Scientist: The target is the DUF7352 domain-containing protein from Amycolatopsis.

Target sequence: MTTIWKYPLEIADRQTLRMPAGARLLTAQLQHGHLTLWAEVDPAAEPEDRTIAIVGTGNPMPVGAAEYLATAQAWVGHLVWHVFEVFS

Starting minibinder: MTIEQLKSLIAFVKSMIIFSDNPELYKEHKDAFAKKTEEIFAQLGFKLKMELDENGNFKIEFKIKSIKQNPIISKKDAEEMLQELEDILEEMQ

Colleague: All structures here, and whether binding rises or falls, are computed predictions that no measurement has confirmed.

Scientist: What does Pro71→Leu do? That binder proline sits in a loop, against the target's His78 and Leu79.

Colleague: It is predicted to be harmful relative to the starting design, which remains the template, our best design so far. The mutant has no reliable docked position. Proline's compact ring restricts the backbone, and the loop may depend on that shape.

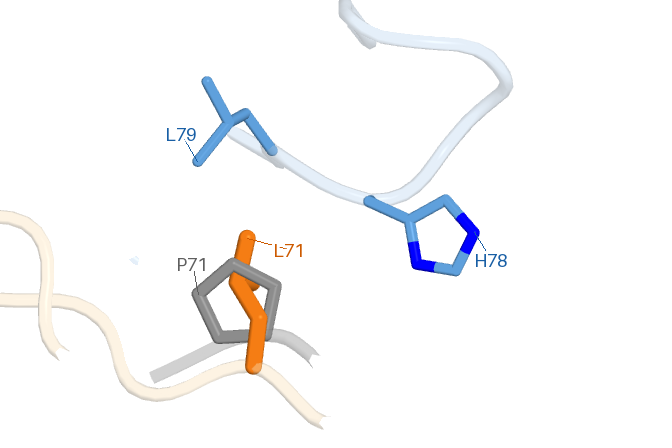
Pro71→Leu beside the target's His78 and Leu79, with the old side chain gray, the new one orange and target residues blue. Here and below, any dashes link polar atoms that lie close in one sampled model; some don't hold up in repeat predictions, and the text doesn't count them.

Scientist: In the binder's third helix, Glu91 hydrogen-bonds to the target's His32. What about Glu91→Pro?

Colleague: The mutation is predicted to be harmless but no help, so the template stays. Pro91 makes no lasting contact with the target. The hydrogen bond apparently matters little, and so near the chain's end, proline has little helix to disrupt.

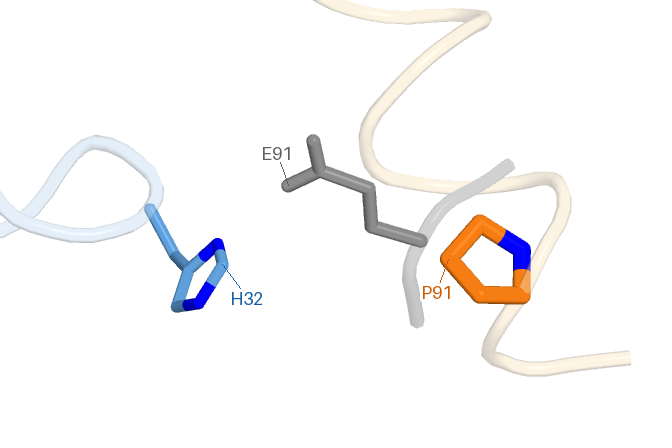
Glu91→Pro near the target's His32.

Scientist: Ile67, on the binder's third strand, rests against the target's Ile11, Ala12 and Ile54. How does Ile67→Met fare?

Colleague: It scores about level with the template and isn't kept. Methionine holds those contacts and also reaches the target's Val55 and Trp81, while the binder's Gln69 loses its hydrogen bond to Trp81. A flexible hydrophobic chain seems to fit, with gain and loss perhaps cancelling.

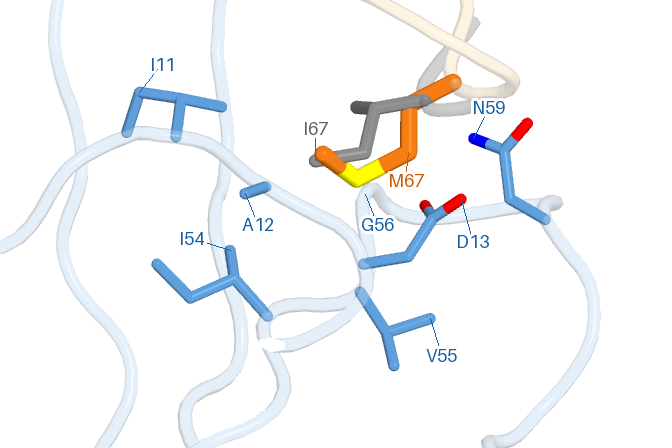
Ile67→Met among the target's Ile11, Ala12, Ile54 and Val55.

Scientist: And Phe62→Arg, on the binder's second strand, where the ring lies against the target's Leu79 and Trp81?

Colleague: This mutant is predicted to bind more weakly, and its placement on the target is uncertain. Arginine probably suits this nonpolar patch poorly, bringing a charge where a flat hydrophobic ring was.

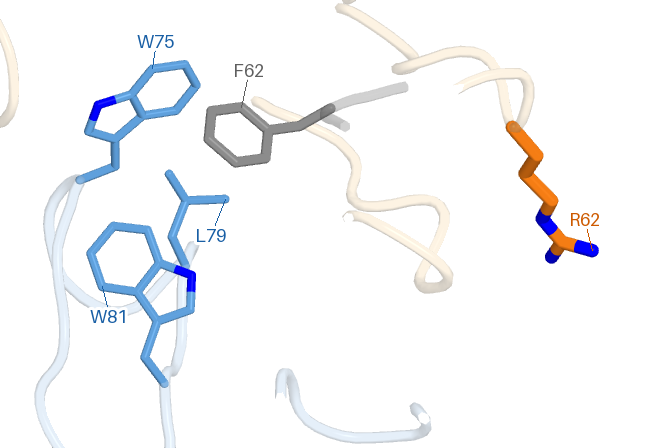
Phe62→Arg laid onto the template's pose, with the target's Trp75, Leu79 and Trp81.

Scientist: The binder's loop residue Ile73 leans on the target's His78. What happens with Ile73→Thr?

Colleague: The predicted effect is negative, with no trustworthy bound arrangement. Threonine branches like isoleucine but is smaller and more polar, so it likely covers the histidine ring less well.

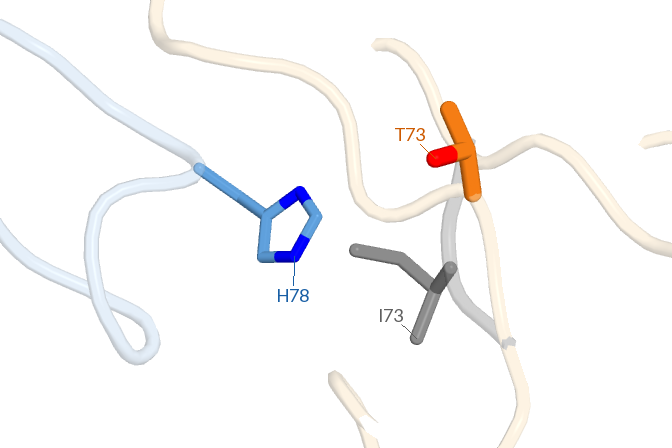
Ile73→Thr laid onto the template's pose, beside the target's His78.

Scientist: Gln69, on the binder's third strand, touches the target's Leu79 and hydrogen-bonds to Trp81 and the backbone of Val80. What of Gln69→Asn?

Colleague: It scores below the template, and no binding mode emerges clearly. Asparagine offers the same amide on a chain one carbon shorter, which suggests that the group's exact placement matters.

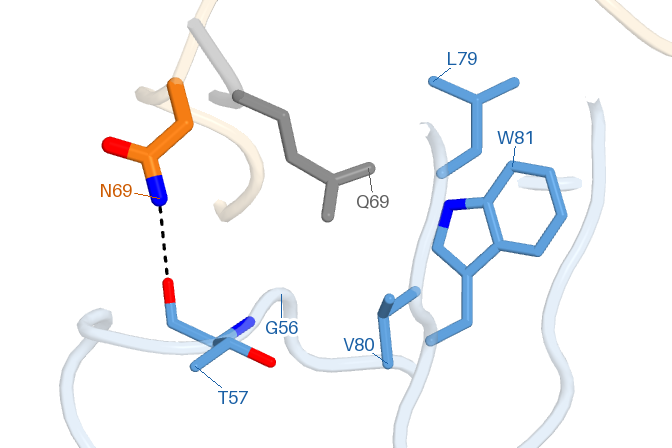
Gln69→Asn near the target's Leu79, Val80 and Trp81.

Scientist: How about Ile64→Ala? That isoleucine, on the binder's second strand, contacts the target's Ile11.

Colleague: The mutation is predicted to boost binding greatly, and this mutant becomes the template. Alanine still touches Ile11, and now the binder's Phe46 does too. The larger isoleucine may have crowded the site, so trimming it could let the surrounding hydrophobic groups settle together.

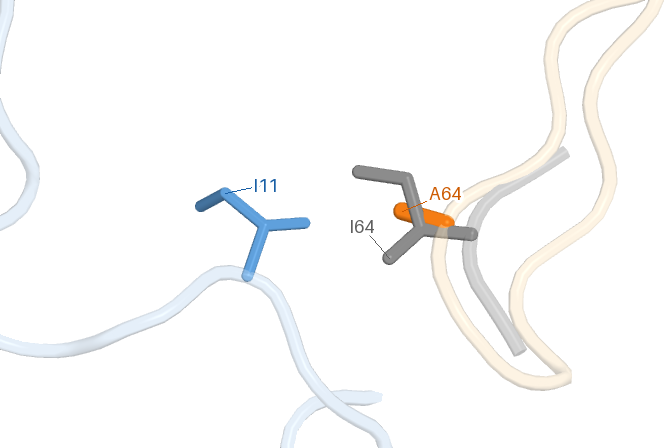
Ile64→Ala next to the target's Ile11.

Scientist: With Ala64 in place, what does Gln69→His do to the binder's link to the target's Leu79, Val80 and Trp81?

Colleague: It is predicted to be very harmful, and the complex can't be modelled with confidence. Histidine can form hydrogen bonds, but its rigid ring probably can't put them where glutamine does. As with asparagine, polarity alone seems insufficient.

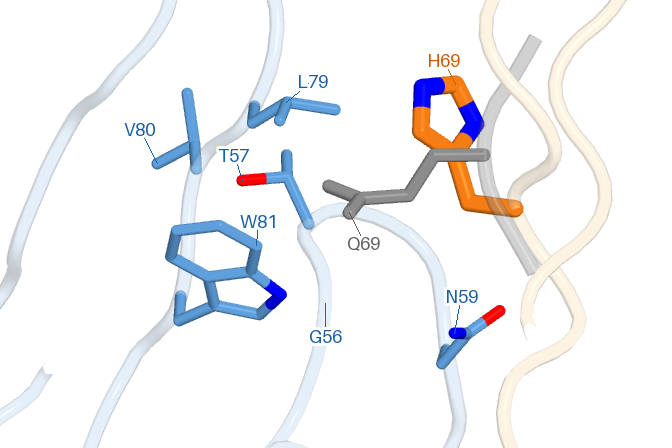
Gln69→His near the target's Leu79, Val80 and Trp81.

Scientist: On the binder's third helix, Ile88 meets the target's His32. What is the prediction for Ile88→Tyr?

Colleague: Binding is predicted to diminish, so isoleucine stays. Tyrosine still lies against His32, and the contacts offer no clear explanation for the drop.

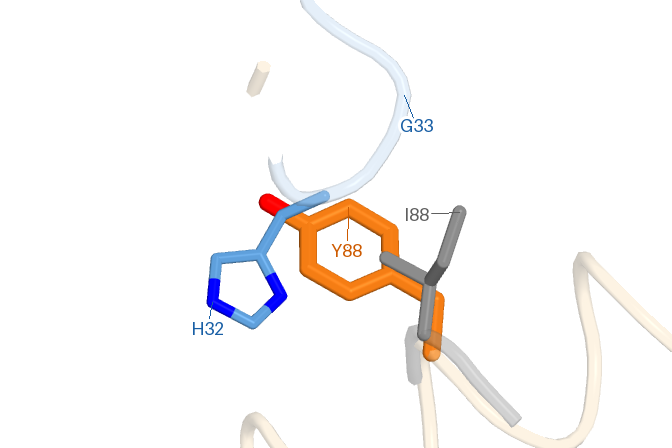
Ile88→Tyr beside the target's His32 and Gly33.

Scientist: Lys68, on the binder's third strand, makes a backbone hydrogen bond to the target's Asn59. How does Lys68→Leu compare?

Colleague: It scores far below the template and lacks a dependable pose. Leucine could in principle make the same backbone bond, so that contact doesn't account for the result. Lysine's charge, or its ease in water, may matter here.

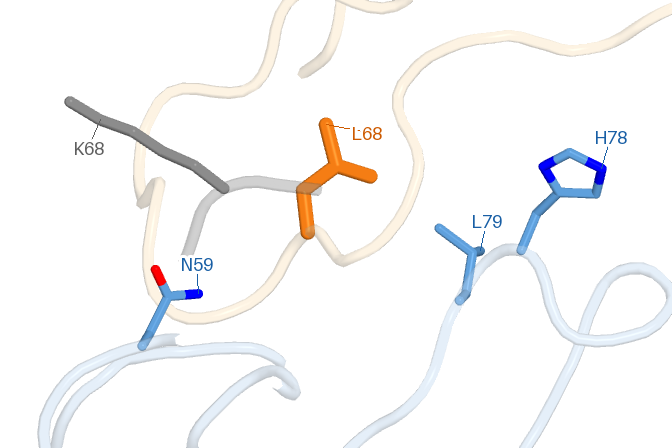
Lys68→Leu with the target's Asn59, His78 and Leu79.

Scientist: In this template, Ile60 on the binder's second strand touches the target's Trp75. What about Ile60→Gln?

Colleague: The predicted effect is strongly negative, and where the mutant would sit is unclear. A polar amide is probably a poor replacement among the hydrophobic side chains around that tryptophan, and it could unsettle the binder's own fold too.

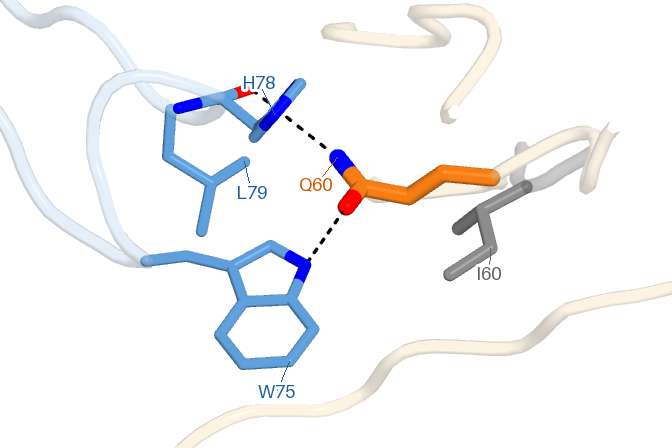
Ile60→Gln near the target's Trp75, His78 and Leu79.

Scientist: The binder's Ile67 now contacts the target's Asp13 as well as Ile11, Ala12 and Ile54. What does Ile67→Phe give?

Colleague: A mutant predicted to bind much more weakly, without a convincing docked structure. Since methionine is tolerated in the starting design, the likely trouble is shape. A broad, stiff ring can't bend into the space as a slender chain can.

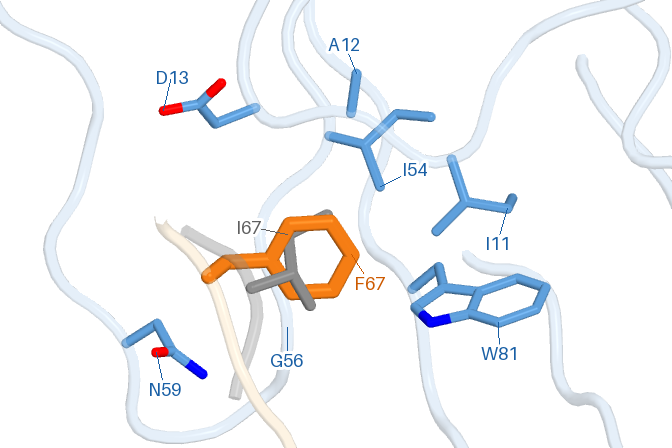
Ile67→Phe among the target's Ile11, Ala12, Asp13 and Ile54.

Scientist: And Phe62→Leu? In the template, this binder ring touches the target's Trp75, Leu79 and Trp81.

Colleague: That is predicted to be harmful. Leucine keeps only Leu79. Elsewhere in the binder, Leu48 loses the target's Trp75 and Gln69 loses its bond to Trp81, although Glu84 gains a hydrogen bond to the backbone of the target's Val76. Taken with arginine, this suggests the site needs the ring's breadth as well as its hydrophobicity.

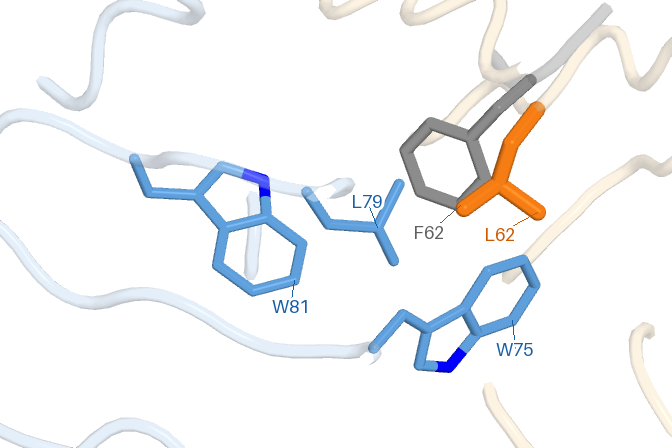
Phe62→Leu with the target's Trp75, Leu79 and Trp81.

Scientist: Met81, on the binder's third helix, lies against the target's Trp75 and Val76. How does Met81→Gln do?

Colleague: It scores below the template. Glutamine keeps Trp75 but lets go of Val76. The binder's Met16 and Ile73 pick up contact with Trp75, while its Phe41 and Leu48 lose it. The lengths are similar, so the polar tip is probably what disturbs this hydrophobic cluster.

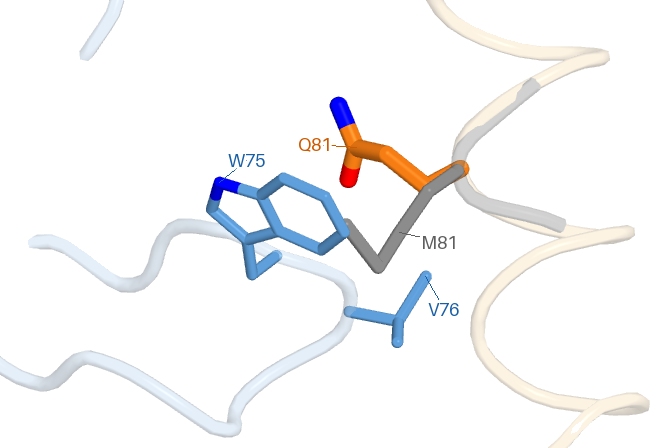
Met81→Gln beside the target's Trp75 and Val76.

Scientist: In a binder loop, Ser66 hydrogen-bonds to the target's Asp13. What happens with Ser66→Gly?

Colleague: The mutant is predicted to bind more tightly and takes over as the template, keeping Ala64. Glycine only grazes the target's Asp13 and Asn59, but the binder's neighboring Lys65 gains a backbone-to-backbone hydrogen bond with Asp13. The binder's Glu91 also settles against the target's His32. Glycine allows backbone angles that other residues resist, which may let the loop line up with the target's main chain.

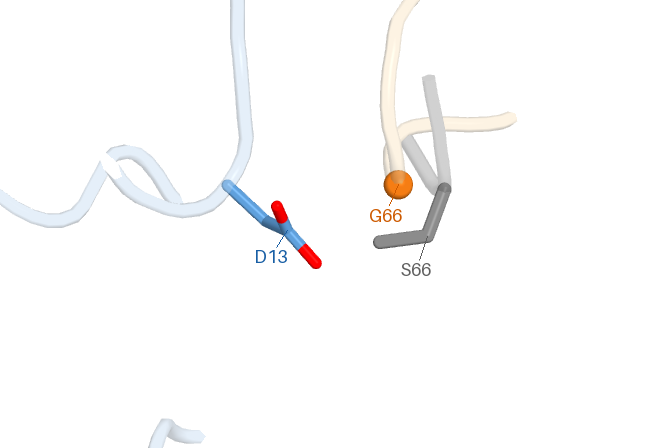
Ser66→Gly near the target's Asp13.

Scientist: What about Ile73→Asn, at the binder's loop contact with the target's His78?

Colleague: It is predicted to diminish binding sharply. Asparagine has no stable contact with the target, and other binder residues rearrange. Phe46 moves from the target's Ile11 to Trp75, Leu9 gains Trp75, Phe62 gains Ile11, and Phe41 and Ile60 lose Trp75. Together with threonine, this points to a hydrophobic side chain here helping to hold the binder in position.

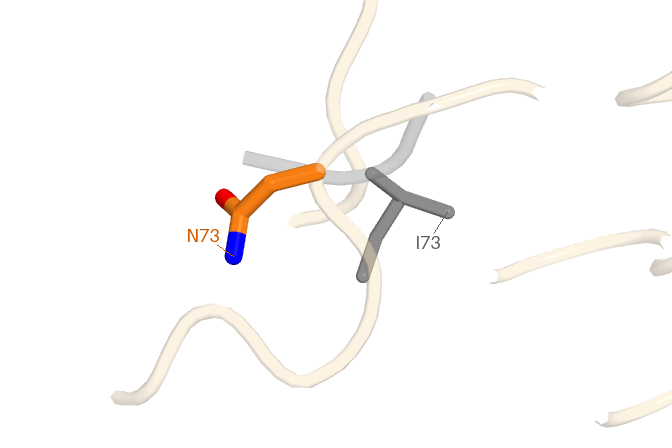
Ile73→Asn, with the old binder laid onto the new pose and no target residue close enough to be drawn.

Scientist: The binder's Pro71 now touches the target's Trp75 along with His78 and Leu79. How does Pro71→Trp fare?

Colleague: It falls far below the template in the predictions, with no well-defined position on the target. Tryptophan gives up proline's backbone restraint, as leucine does, and adds bulk that this spot probably can't hold.

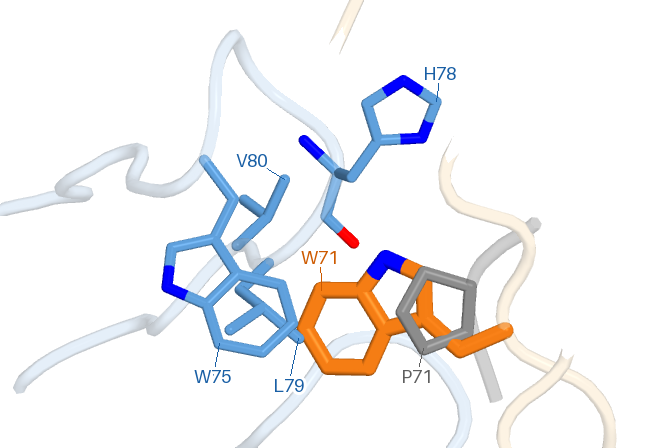
Pro71→Trp laid onto the template's pose, with the target's Trp75, His78, Leu79 and Val80.

Scientist: Leu85, on the binder's third helix, has no consistent contact with the target. What does Leu85→Phe do?

Colleague: The mutation is predicted to be helpful, and it joins Ala64 and Gly66 in the new template. Phenylalanine reaches the target's Trp75, while the binder's Ile60 and Pro71 lose touch with that residue. The larger ring likely spans a gap that leucine leaves, giving the tryptophan an aromatic partner.

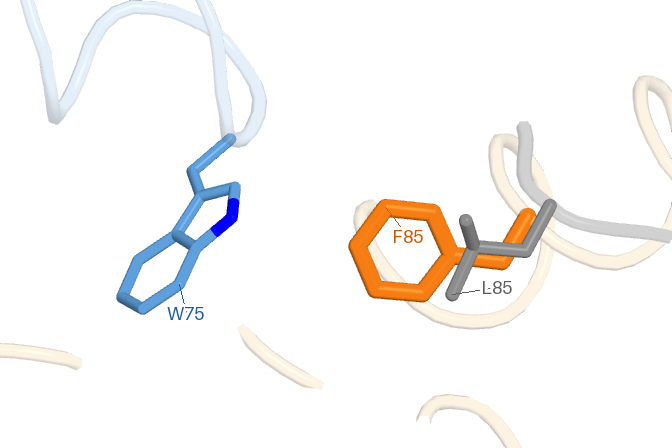
Leu85→Phe beside the target's Trp75.

Scientist: And Pro71→Glu, with that binder proline again resting on just the target's His78 and Leu79?

Colleague: The predicted effect is negative, so proline stays. Glutamate touches His78 and hydrogen-bonds to it, but loses Leu79. The binder's Ile73 gains the target's Trp75, and its Glu91 no longer lies against the target's His32. The new bond apparently can't make up for proline's shape, which leucine and tryptophan also lack.

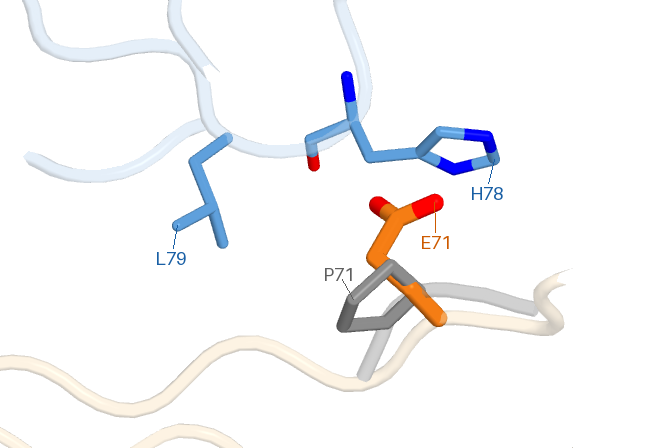
Pro71→Glu with the target's His78 and Leu79.

Scientist: Which design comes out best overall?

Colleague: The one combining Ile64→Ala, Ser66→Gly and Leu85→Phe. It is predicted to bind far more tightly than the starting design, and its interface is modelled with confidence.

Final sequence: MTIEQLKSLIAFVKSMIIFSDNPELYKEHKDAFAKKTEEIFAQLGFKLKMELDENGNFKIEFKAKGIKQNPIISKKDAEEMLQEFEDILEEMQ

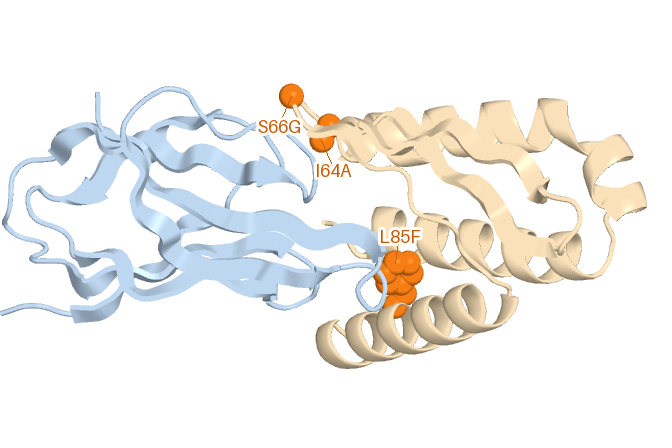
The whole final complex, with the target pale blue, the binder pale orange and the side chains that differ from the start as orange spheres.

Scientist: So what does this target want from a binder?

Colleague: The predictions favor hydrophobic cover for the target's Trp75, Val76, Leu79 and Trp81. The binder's Phe62, Met81 and Phe85 supply it, with Phe41 and Leu48 alongside, and Ile60 is best left nonpolar. At the target's His78, they favor the binder's compact, rigid Pro71 and hydrophobic Ile73, next to the hydrogen bond from its Asp77.

Around the target's Ile11, fit seems to count for more than size. The binder does best with a small alanine at 64, and accepts isoleucine or methionine at 67.

The favored polar contacts look precise. Glutamine at binder position 69 reaches the target's Val80 backbone and Trp81, while glycine at 66 appears to let the binder's Lys65 pair with the backbone of the target's Asp13. Lysine is preferred to leucine at 68, whereas the bond from the binder's Glu91 to the target's His32 looks dispensable.

The predictions argue against polar or charged side chains at binder positions 60, 62, 73 and 81, a smaller hydrophobic residue at 62, aromatic rings at 67 or 88, and replacing Gln69 or Pro71.